Researcher: The target is a SLAP domain-containing protein from Bacillaceae: MQQLRFEDAWERTLADEDRAEIIRLFSEYTGSGERFIPVRIAVNHQGDLLVTVIVQNTSTGFSEFKNKQLVYEEAEELVAKHIFSIDQLHLPPETSMPWTLIFPPRTIQKNPQLNGLLRELKG

The starting nanobody, numbered sequentially along its chain, is: DVQLQESGGGLVQAGGSLRLSCAASGSISSFLYLGWWRQAPGKEREFVARISNDGDTRLADSVKGRFTISIDSAENTLALQMNRLKPEDTAVYYCFAVNNVAYWGQGTQVTVSS

Predicted structure:
């Protein structure tokens, strides 16, 4: 059965409202089988695109998150693309964890409208 | 280490009603959300309903108007009242409860015959 985990720093620092929203989204969407459940999209002061999702490993084996090419798309148009290796996202079987994927300004090709979706490109 | 136990499943004719209960070994007030998922043979799990610890509810569109989710704090149980049942409601129903950690019951079979 799918489990929810928070990375240690997230556990200590996450605001109550954000924690509650993540738990609500897990309670409603975890069984869908989606790799990424959308939570929030923002741009910070430095121009980074911050895509917060619940990352799901829905399989019975450990999942690696190494050299993963992710795209952020709006209306099926590419907005940002970046390669990620995140040790914290090497998830145990049947485990979901919230994470913020950060797209640096140099990887952003269009002005974001903050209404898009994250997707993994397969090799 | 919280354990959830479903009860109230069974065989019922279309148009009938069932009430599912979920008993918890720990206080259910400690969870932010409690709810129900279901799975029919050969299909993916489907969200049914959830309730927050302050009583805010959400039901799947397919069961709105027919199902009601509730908490009985005195009995430390979660309930799902299922009315006007249809054959497509046939599934194993799982209780869940979540805060930072998720807990799942073993499931109870509901079978709706035409």
């Amino acid at each position: 059965m799918q489990q929810l985990r928070f990375e240690d720093a997230w556990e200590r620092t996450l605001a109550d409202e954000d924690r509650a929203e993540i738990i609500r989204l897990f309670s409603e969407y975890t069984g869908s089988g989606e790799r990424f459940i959308p939570v929030r999209i923002a741009v910070n002061h430095q121009g980074d695109l911050l895509v917060t999702v619940i990352v799901q490993n829905t399989s019975t084996g450990f999942s690696e998150f190494k050299n993963k090419q992710l795209v952020y798309e709006e209306a099926e148009e590419l907005v940002a693309k970046h390669i990620f290796s995140i040790d914290q996202l090497h998830l145990p079987p049947e485990t979901s964890m919230p994470w913020t994927l950060i797209f640096p300004p140099r990887t952003i090709q269009k002005n974001p409208q903050l209404n898009g979706l994250l997707r993994e490109l397969k090799g | 280490d919280v354990q959830l136990q479903e009860s109230g499943g069974g065989l019922v004719q279309a148009g009938g009603s069932l009430r599912l209960s979920c008993a918890a070994s720990g206080s259910i007030s400690s969870f932010l959300y409690l709810g129900w998922w279901r799975q029919a043979p050969g299909k993916e799990r489907e969200f049914v309903a959830r309730i927050s610890n302050d009583g805010d509810t959400r039901l799947a569109d397919s069961v709105k108007g027919r199902f009601t989710i509730s908490i009985d704090s005195a009995e430390n149980t979660l309930a799902l009242q299922m009315n006007r049942l249809k054959p497509e409601d046939t599934a194993v129903y799982y209780c869940f409860a979540v805060n930072n950690v998720a807990y799942w019951g073993q499931g109870t079979q509901v079978t709706v015959s035409s």

Modeller: All structures and outcomes here are computed predictions, not experimental measurements.

Researcher: How do you rate Y33S in the binder's CDR1 for affinity: positive, negative or null?

Modeller: Positive, the predictions say. The tyrosine lies against the target's helical residues I23, R24 and S27. Serine gives up that surface for a hydrogen bond to S27. The binder's L32 also loses contact with target A20, while its W104 reaches T30, so a small polar side chain may let the nanobody settle differently on the helix. Y33S is carried forward.

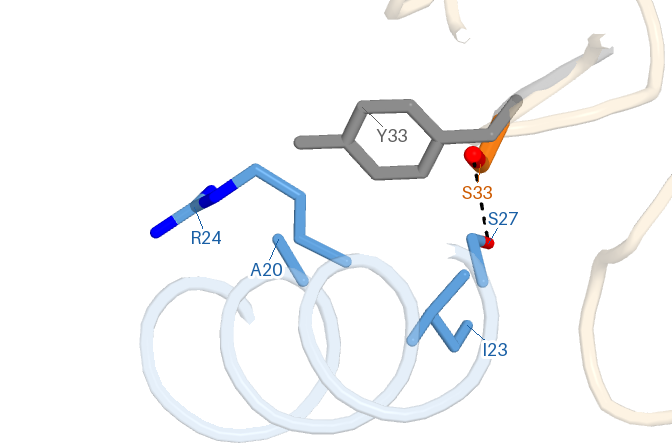
Y33S beside target A20, I23, R24 and S27, with the old side chain gray, the new one orange and target residues blue. Dashes in these pictures mark polar contacts in a single prediction; the description keeps to bonds found in a majority of the models.

Researcher: Would L32E, next door, be preferred over the best design so far?

Modeller: Yes, it is predicted to bind better. Leucine touches only target I23. Glutamate keeps that contact, recovers A20 and forms a salt bridge with R24, so its charge plausibly suits this arginine-bearing stretch of helix. The best design so far becomes L32E/Y33S.

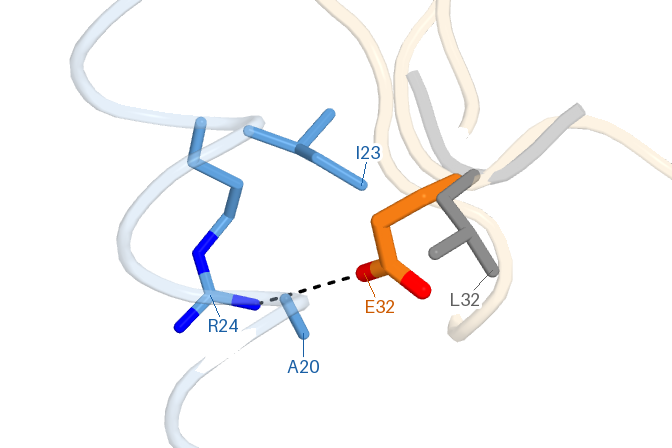
L32E with target A20, I23 and R24.

Researcher: I'm worried R58M in CDR2 might wreck binding. Should I be?

Modeller: Yes, binding is predicted to worsen sharply. The binder's R58 forms a salt bridge with target E28. Methionine still touches E28 but has no charge to pair with it, which probably explains the drop. The binder's framework residue F47 also loses contact with S27.

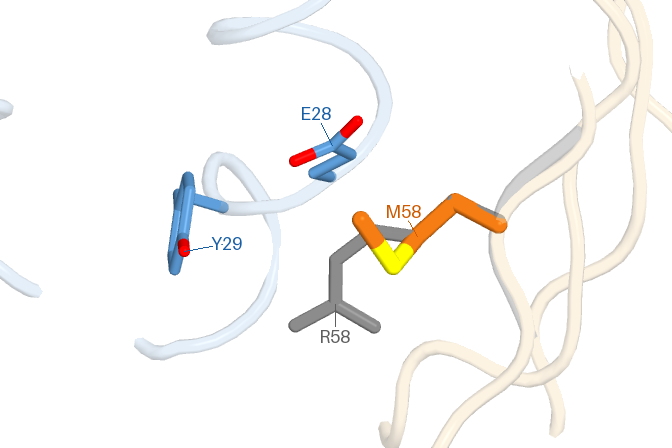
R58M with target E28 and Y29.

Researcher: Does S33L cost us anything in binding?

Modeller: Yes, a great deal of predicted binding, and the mutant cannot be placed reliably on the target. Leucine cannot make serine's hydrogen bond to target S27. Size alone is an unlikely explanation, since the larger tyrosine fits in the starting design. Leucine's branched shape or lack of a hydroxyl may matter.

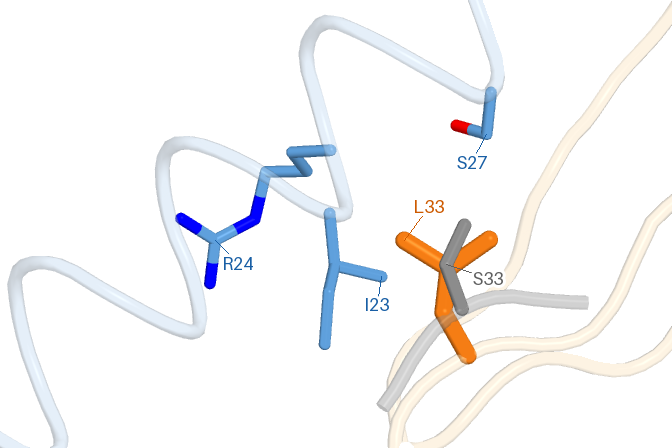
S33L with target I23, R24 and S27.

Researcher: Should R50K, in CDR2, be considered a downgrade?

Modeller: Yes, a large predicted downgrade, with no dependable bound structure. The binder's R50 lies against target R24, despite their like charges, and forms a salt bridge with E28. Lysine keeps the charge, so I infer that arginine's reach or its flat, hydrogen-bonding tip is also needed.

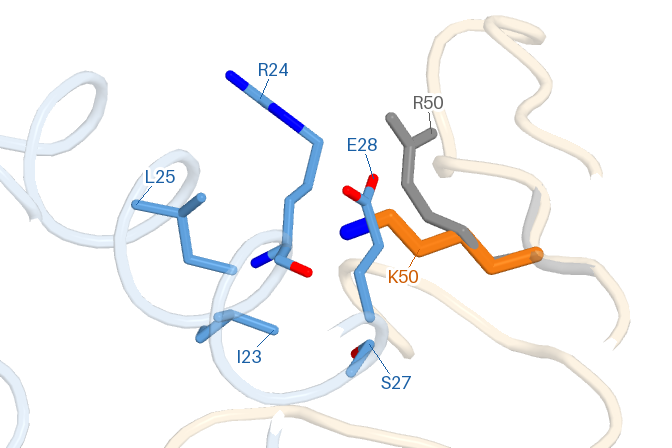
R50K overlaid on the earlier pose, with target I23, R24, L25, S27 and E28.

Researcher: Is A102Y in CDR3 positive, negative or null?

Modeller: Strongly negative, most likely. The binder's alanine sits against target F26, and with tyrosine the model finds no convincing arrangement. There may simply be no room for a ring there.

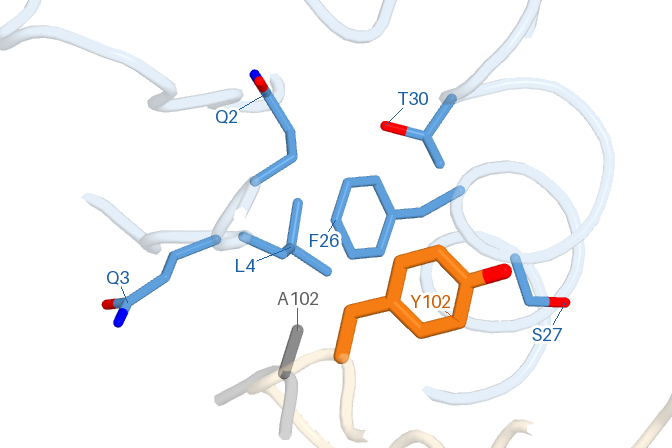
A102Y with target Q2, Q3, L4, F26, S27 and T30.

Researcher: Would N99W, also in CDR3, engage the target better than the best design so far?

Modeller: No, the best design so far is predicted to bind far better. The asparagine only grazes target L4 and I23, yet tryptophan leaves the complex without a reliable structure. Such light contacts don't explain the loss, though the bulk might disturb the loop's shape.

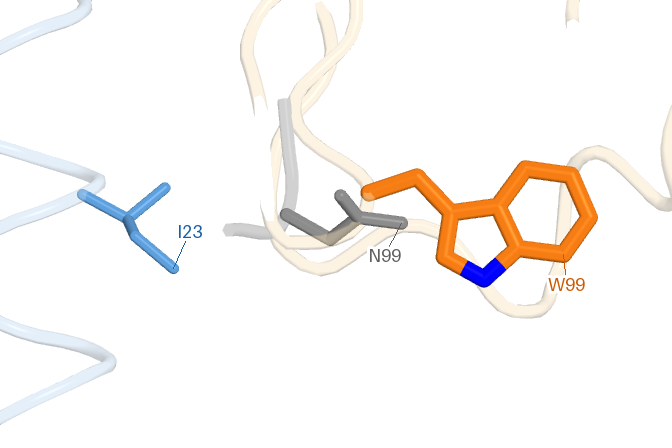
N99W overlaid on the earlier pose, near target I23.

Researcher: Should I worry about E32F/A102Q?

Modeller: Yes, predicted binding falls steeply, and the mutant's placement is uncertain. Phenylalanine removes the charge that pairs with target R24, while glutamine puts a longer, polar side chain against F26. Either substitution, or both, could be responsible.

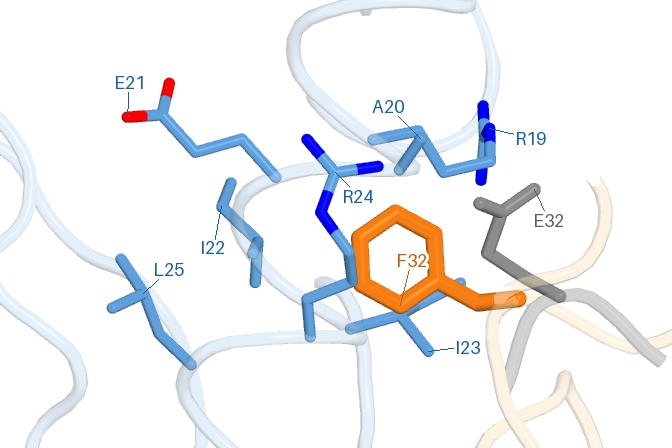
E32F overlaid on the earlier pose, with target R19 through L25.

Researcher: Is there a binding cost to N99T/A102S?

Modeller: Yes, a large one in the predictions. Threonine skims target L4 and I23 just as asparagine does. Serine keeps the F26 contact and adds hydrogen bonds to Q3 and the backbone of Q2 and L4. Meanwhile the binder's N100 loses its hydrogen bond to target R19. The loop may shift unfavorably, though neither substitution can be singled out. Extra hydrogen bonds do not guarantee a better design.

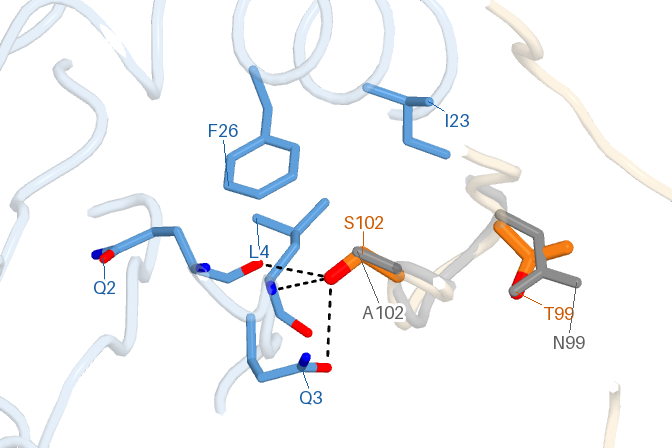
N99T/A102S with target Q2, Q3, L4, I23 and F26.

Researcher: Would you call N100V/A102Y a downgrade?

Modeller: Yes, a severe predicted downgrade, with no trustworthy complex. In the best design so far, CDR3's N100 touches target F6 and R19 and hydrogen-bonds to E11 and R19, bonds that valine's side chain cannot make. But A102Y, beside F26, already does comparable damage alone, so this says little about valine.

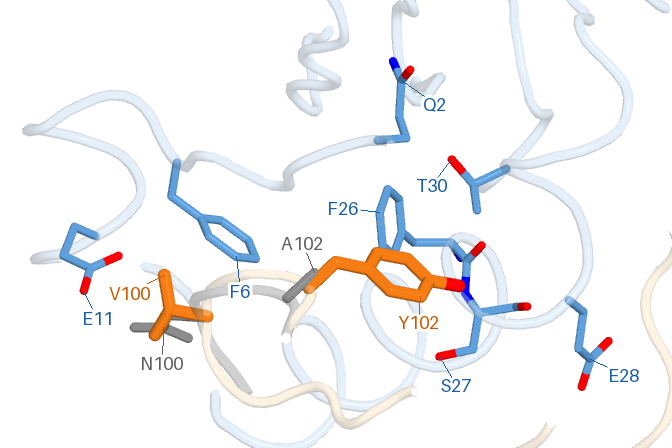
N100V/A102Y overlaid on the earlier pose, with target Q2, F6, E11, F26, S27, E28 and T30.

Researcher: How does R58Y rate for affinity?

Modeller: Very negative, most likely, and the model cannot settle on a binding geometry. Tyrosine can donate a hydrogen bond, but that apparently doesn't replace arginine's salt bridge with target E28.

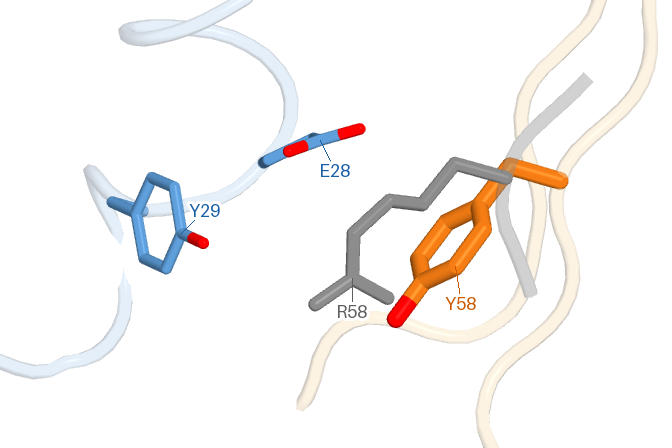
R58Y with target E28 and Y29.

Researcher: Would R58L be preferred over the best design so far?

Modeller: No, it is predicted to bind worse, though the drop is smaller than with methionine or tyrosine. Leucine touches target E28 without the salt bridge. The binder's F47 also loses contact with S27, and its R50 with R24. The missing charge is the likely common cause, but the contacts don't show why leucine suffers less.

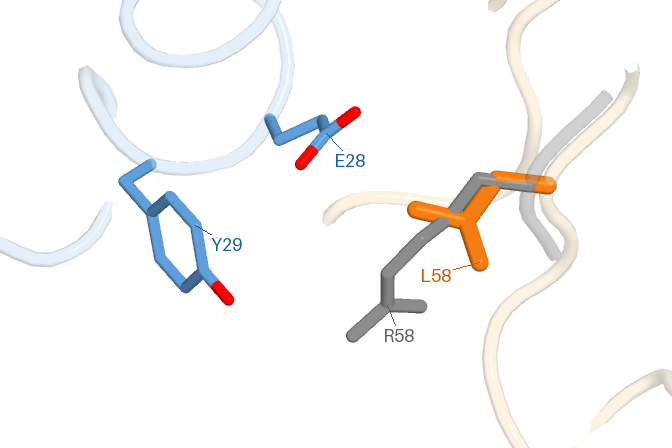
R58L with target E28 and Y29.

Researcher: I'm concerned that E32Y might harm binding. Should I be?

Modeller: No, it seems to leave predicted binding about where it is. Tyrosine loses the salt bridge to target R24, keeps A20 and I23, and adds contact with R19. Broader contact along the helix may make up for the lost charge. With no clear gain, E32 stays.

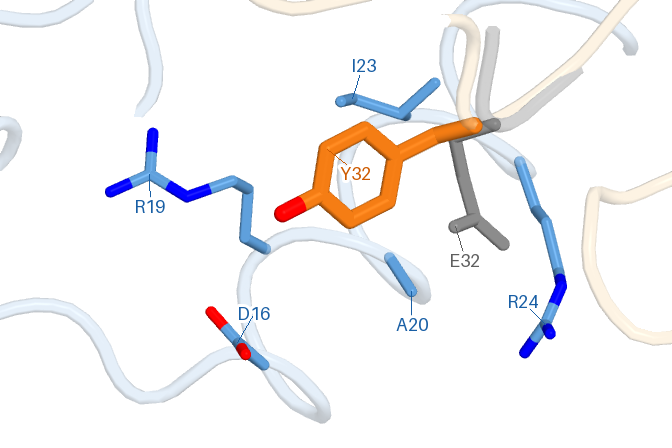
E32Y with target D16, R19, A20, I23 and R24.

Researcher: Does V98K in CDR3 cost us anything?

Modeller: Yes, much of the predicted binding is lost, and no credible complex emerges. The binder's valine rests against target I23 and F26, both hydrophobic. Lysine would bring a long, charged side chain into that patch, where shedding its water is probably costly.

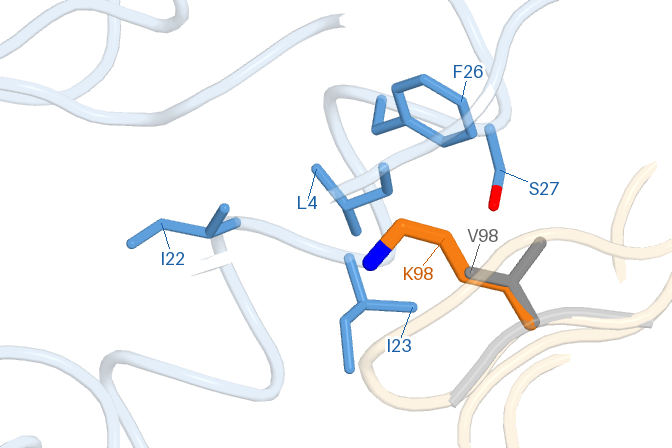
V98K overlaid on the earlier pose, with target L4, I22, I23, F26 and S27.

Researcher: Should N100M count as a downgrade?

Modeller: No, it is predicted to be essentially a lateral move. Methionine gives up the hydrogen bonds to target E11 and R19 but lies against both, and against F6. Nonpolar contact can apparently stand in for those bonds. The best design so far keeps N100.

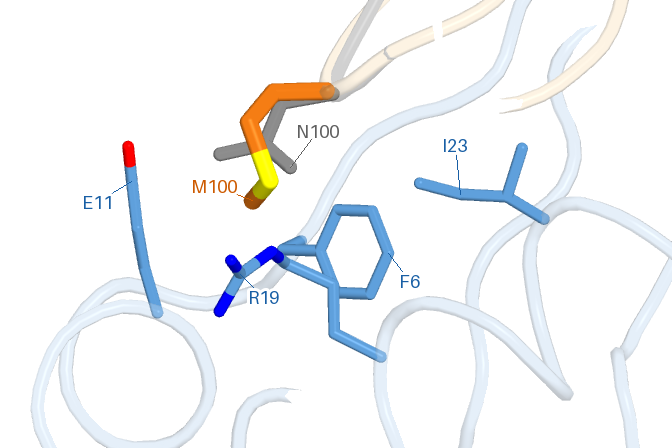
N100M with target F6, E11, R19 and I23.

Researcher: Positive, negative or null for N100W/V101Y in CDR3?

Modeller: Positive, most likely. Tryptophan replaces asparagine's hydrogen bonds with a broad ring against target F6, E11 and R19. At binder position 101, valine brushes Q3 and L4, and tyrosine brushes only L4. The binder's E32 loses its salt bridge with R24 and pairs with R19 instead. The contacts point toward tryptophan, but neither substitution appears alone, so the credit belongs to the pair. Both are carried forward.

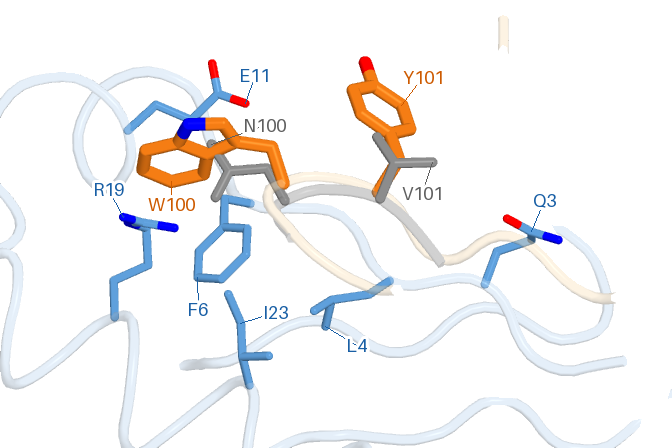
N100W/V101Y with target Q3, L4, F6, E11, R19 and I23.

Researcher: Would E32P/A102H be favored over this new best design so far?

Modeller: No, it is predicted to bind far worse, and its position on the target is unresolved. Proline removes the salt bridge to target R19 and could distort CDR1, while histidine may crowd F26. Their effects can't be separated, although every mutant that replaces A102 fares badly.

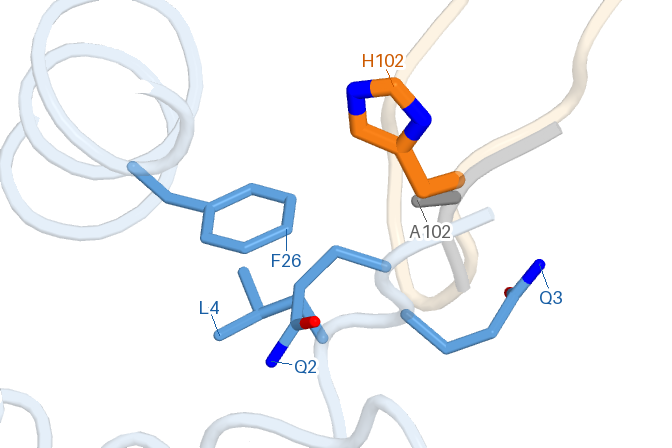
A102H with target Q2, Q3, L4 and F26.

Researcher: Should I worry about N99W now that W100 and Y101 sit beside it?

Modeller: Yes, predicted binding again worsens greatly, with no reliable placement. The binder's N99 now lightly touches target F6 and R19 as well as L4 and I23. The same result with different neighbors suggests that tryptophan itself fits poorly at this point in the loop.

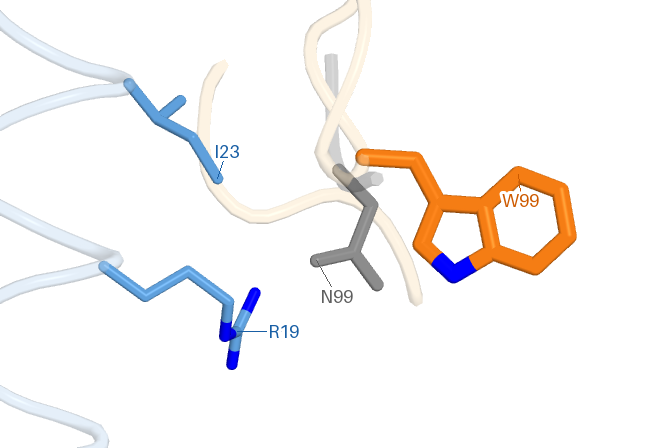
N99W overlaid on the earlier pose, with target R19 and I23.

Researcher: Which design comes out best overall?

Modeller: L32E/Y33S/N100W/V101Y, which has a confidently modelled interface and is predicted to bind far better than the start. Its sequence is: DVQLQESGGGLVQAGGSLRLSCAASGSISSFESLGWWRQAPGKEREFVARISNDGDTRLADSVKGRFTISIDSAENTLALQMNRLKPEDTAVYYCFAVNWYAYWGQGTQVTVSS

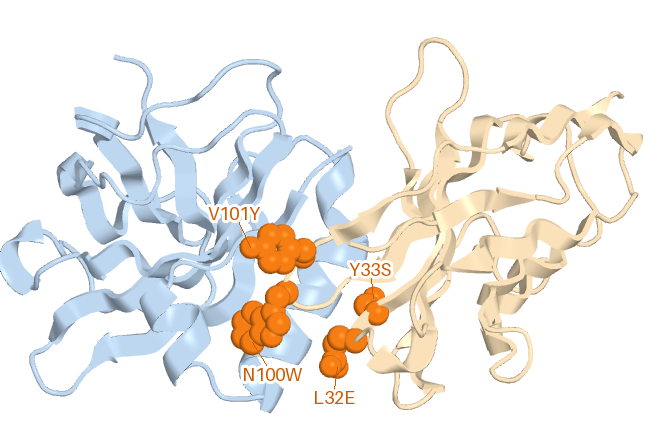
The final complex, with the target pale blue, the binder pale orange and the side chains that differ from the start as orange spheres.

Researcher: What does this target want from a binder?

Modeller: The predictions favor a binder that covers the target's helical surface from R19 to G31 and reaches its N-terminal residues. In CDR2, they favor arginine at both 50 and 58, paired with target E28. In CDR1, they favor serine at 33, hydrogen-bonded to S27, and glutamate at 32, against A20 and I23 and paired with a nearby arginine. Tyrosine does about as well at 32 where it is tried.

In CDR3, they favor compact hydrophobic side chains, with V98 against target I23 and F26, and A102 against F26. Position 100 accepts polar or nonpolar side chains against F6, E11 and R19, and does best as tryptophan alongside Y101.

The binder's W37, R45, F47, Y94, F96 and W104 complete the modelled interface, with W37 and W104 hydrogen-bonding to the backbone of target S27 and Q2, respectively. None of these is varied, so their preferences remain unknown.

The predictions argue against uncharged residues at 58, lysine at 50 or 98, leucine at 33, tryptophan at 99, and tyrosine, or probably anything larger than alanine, at 102.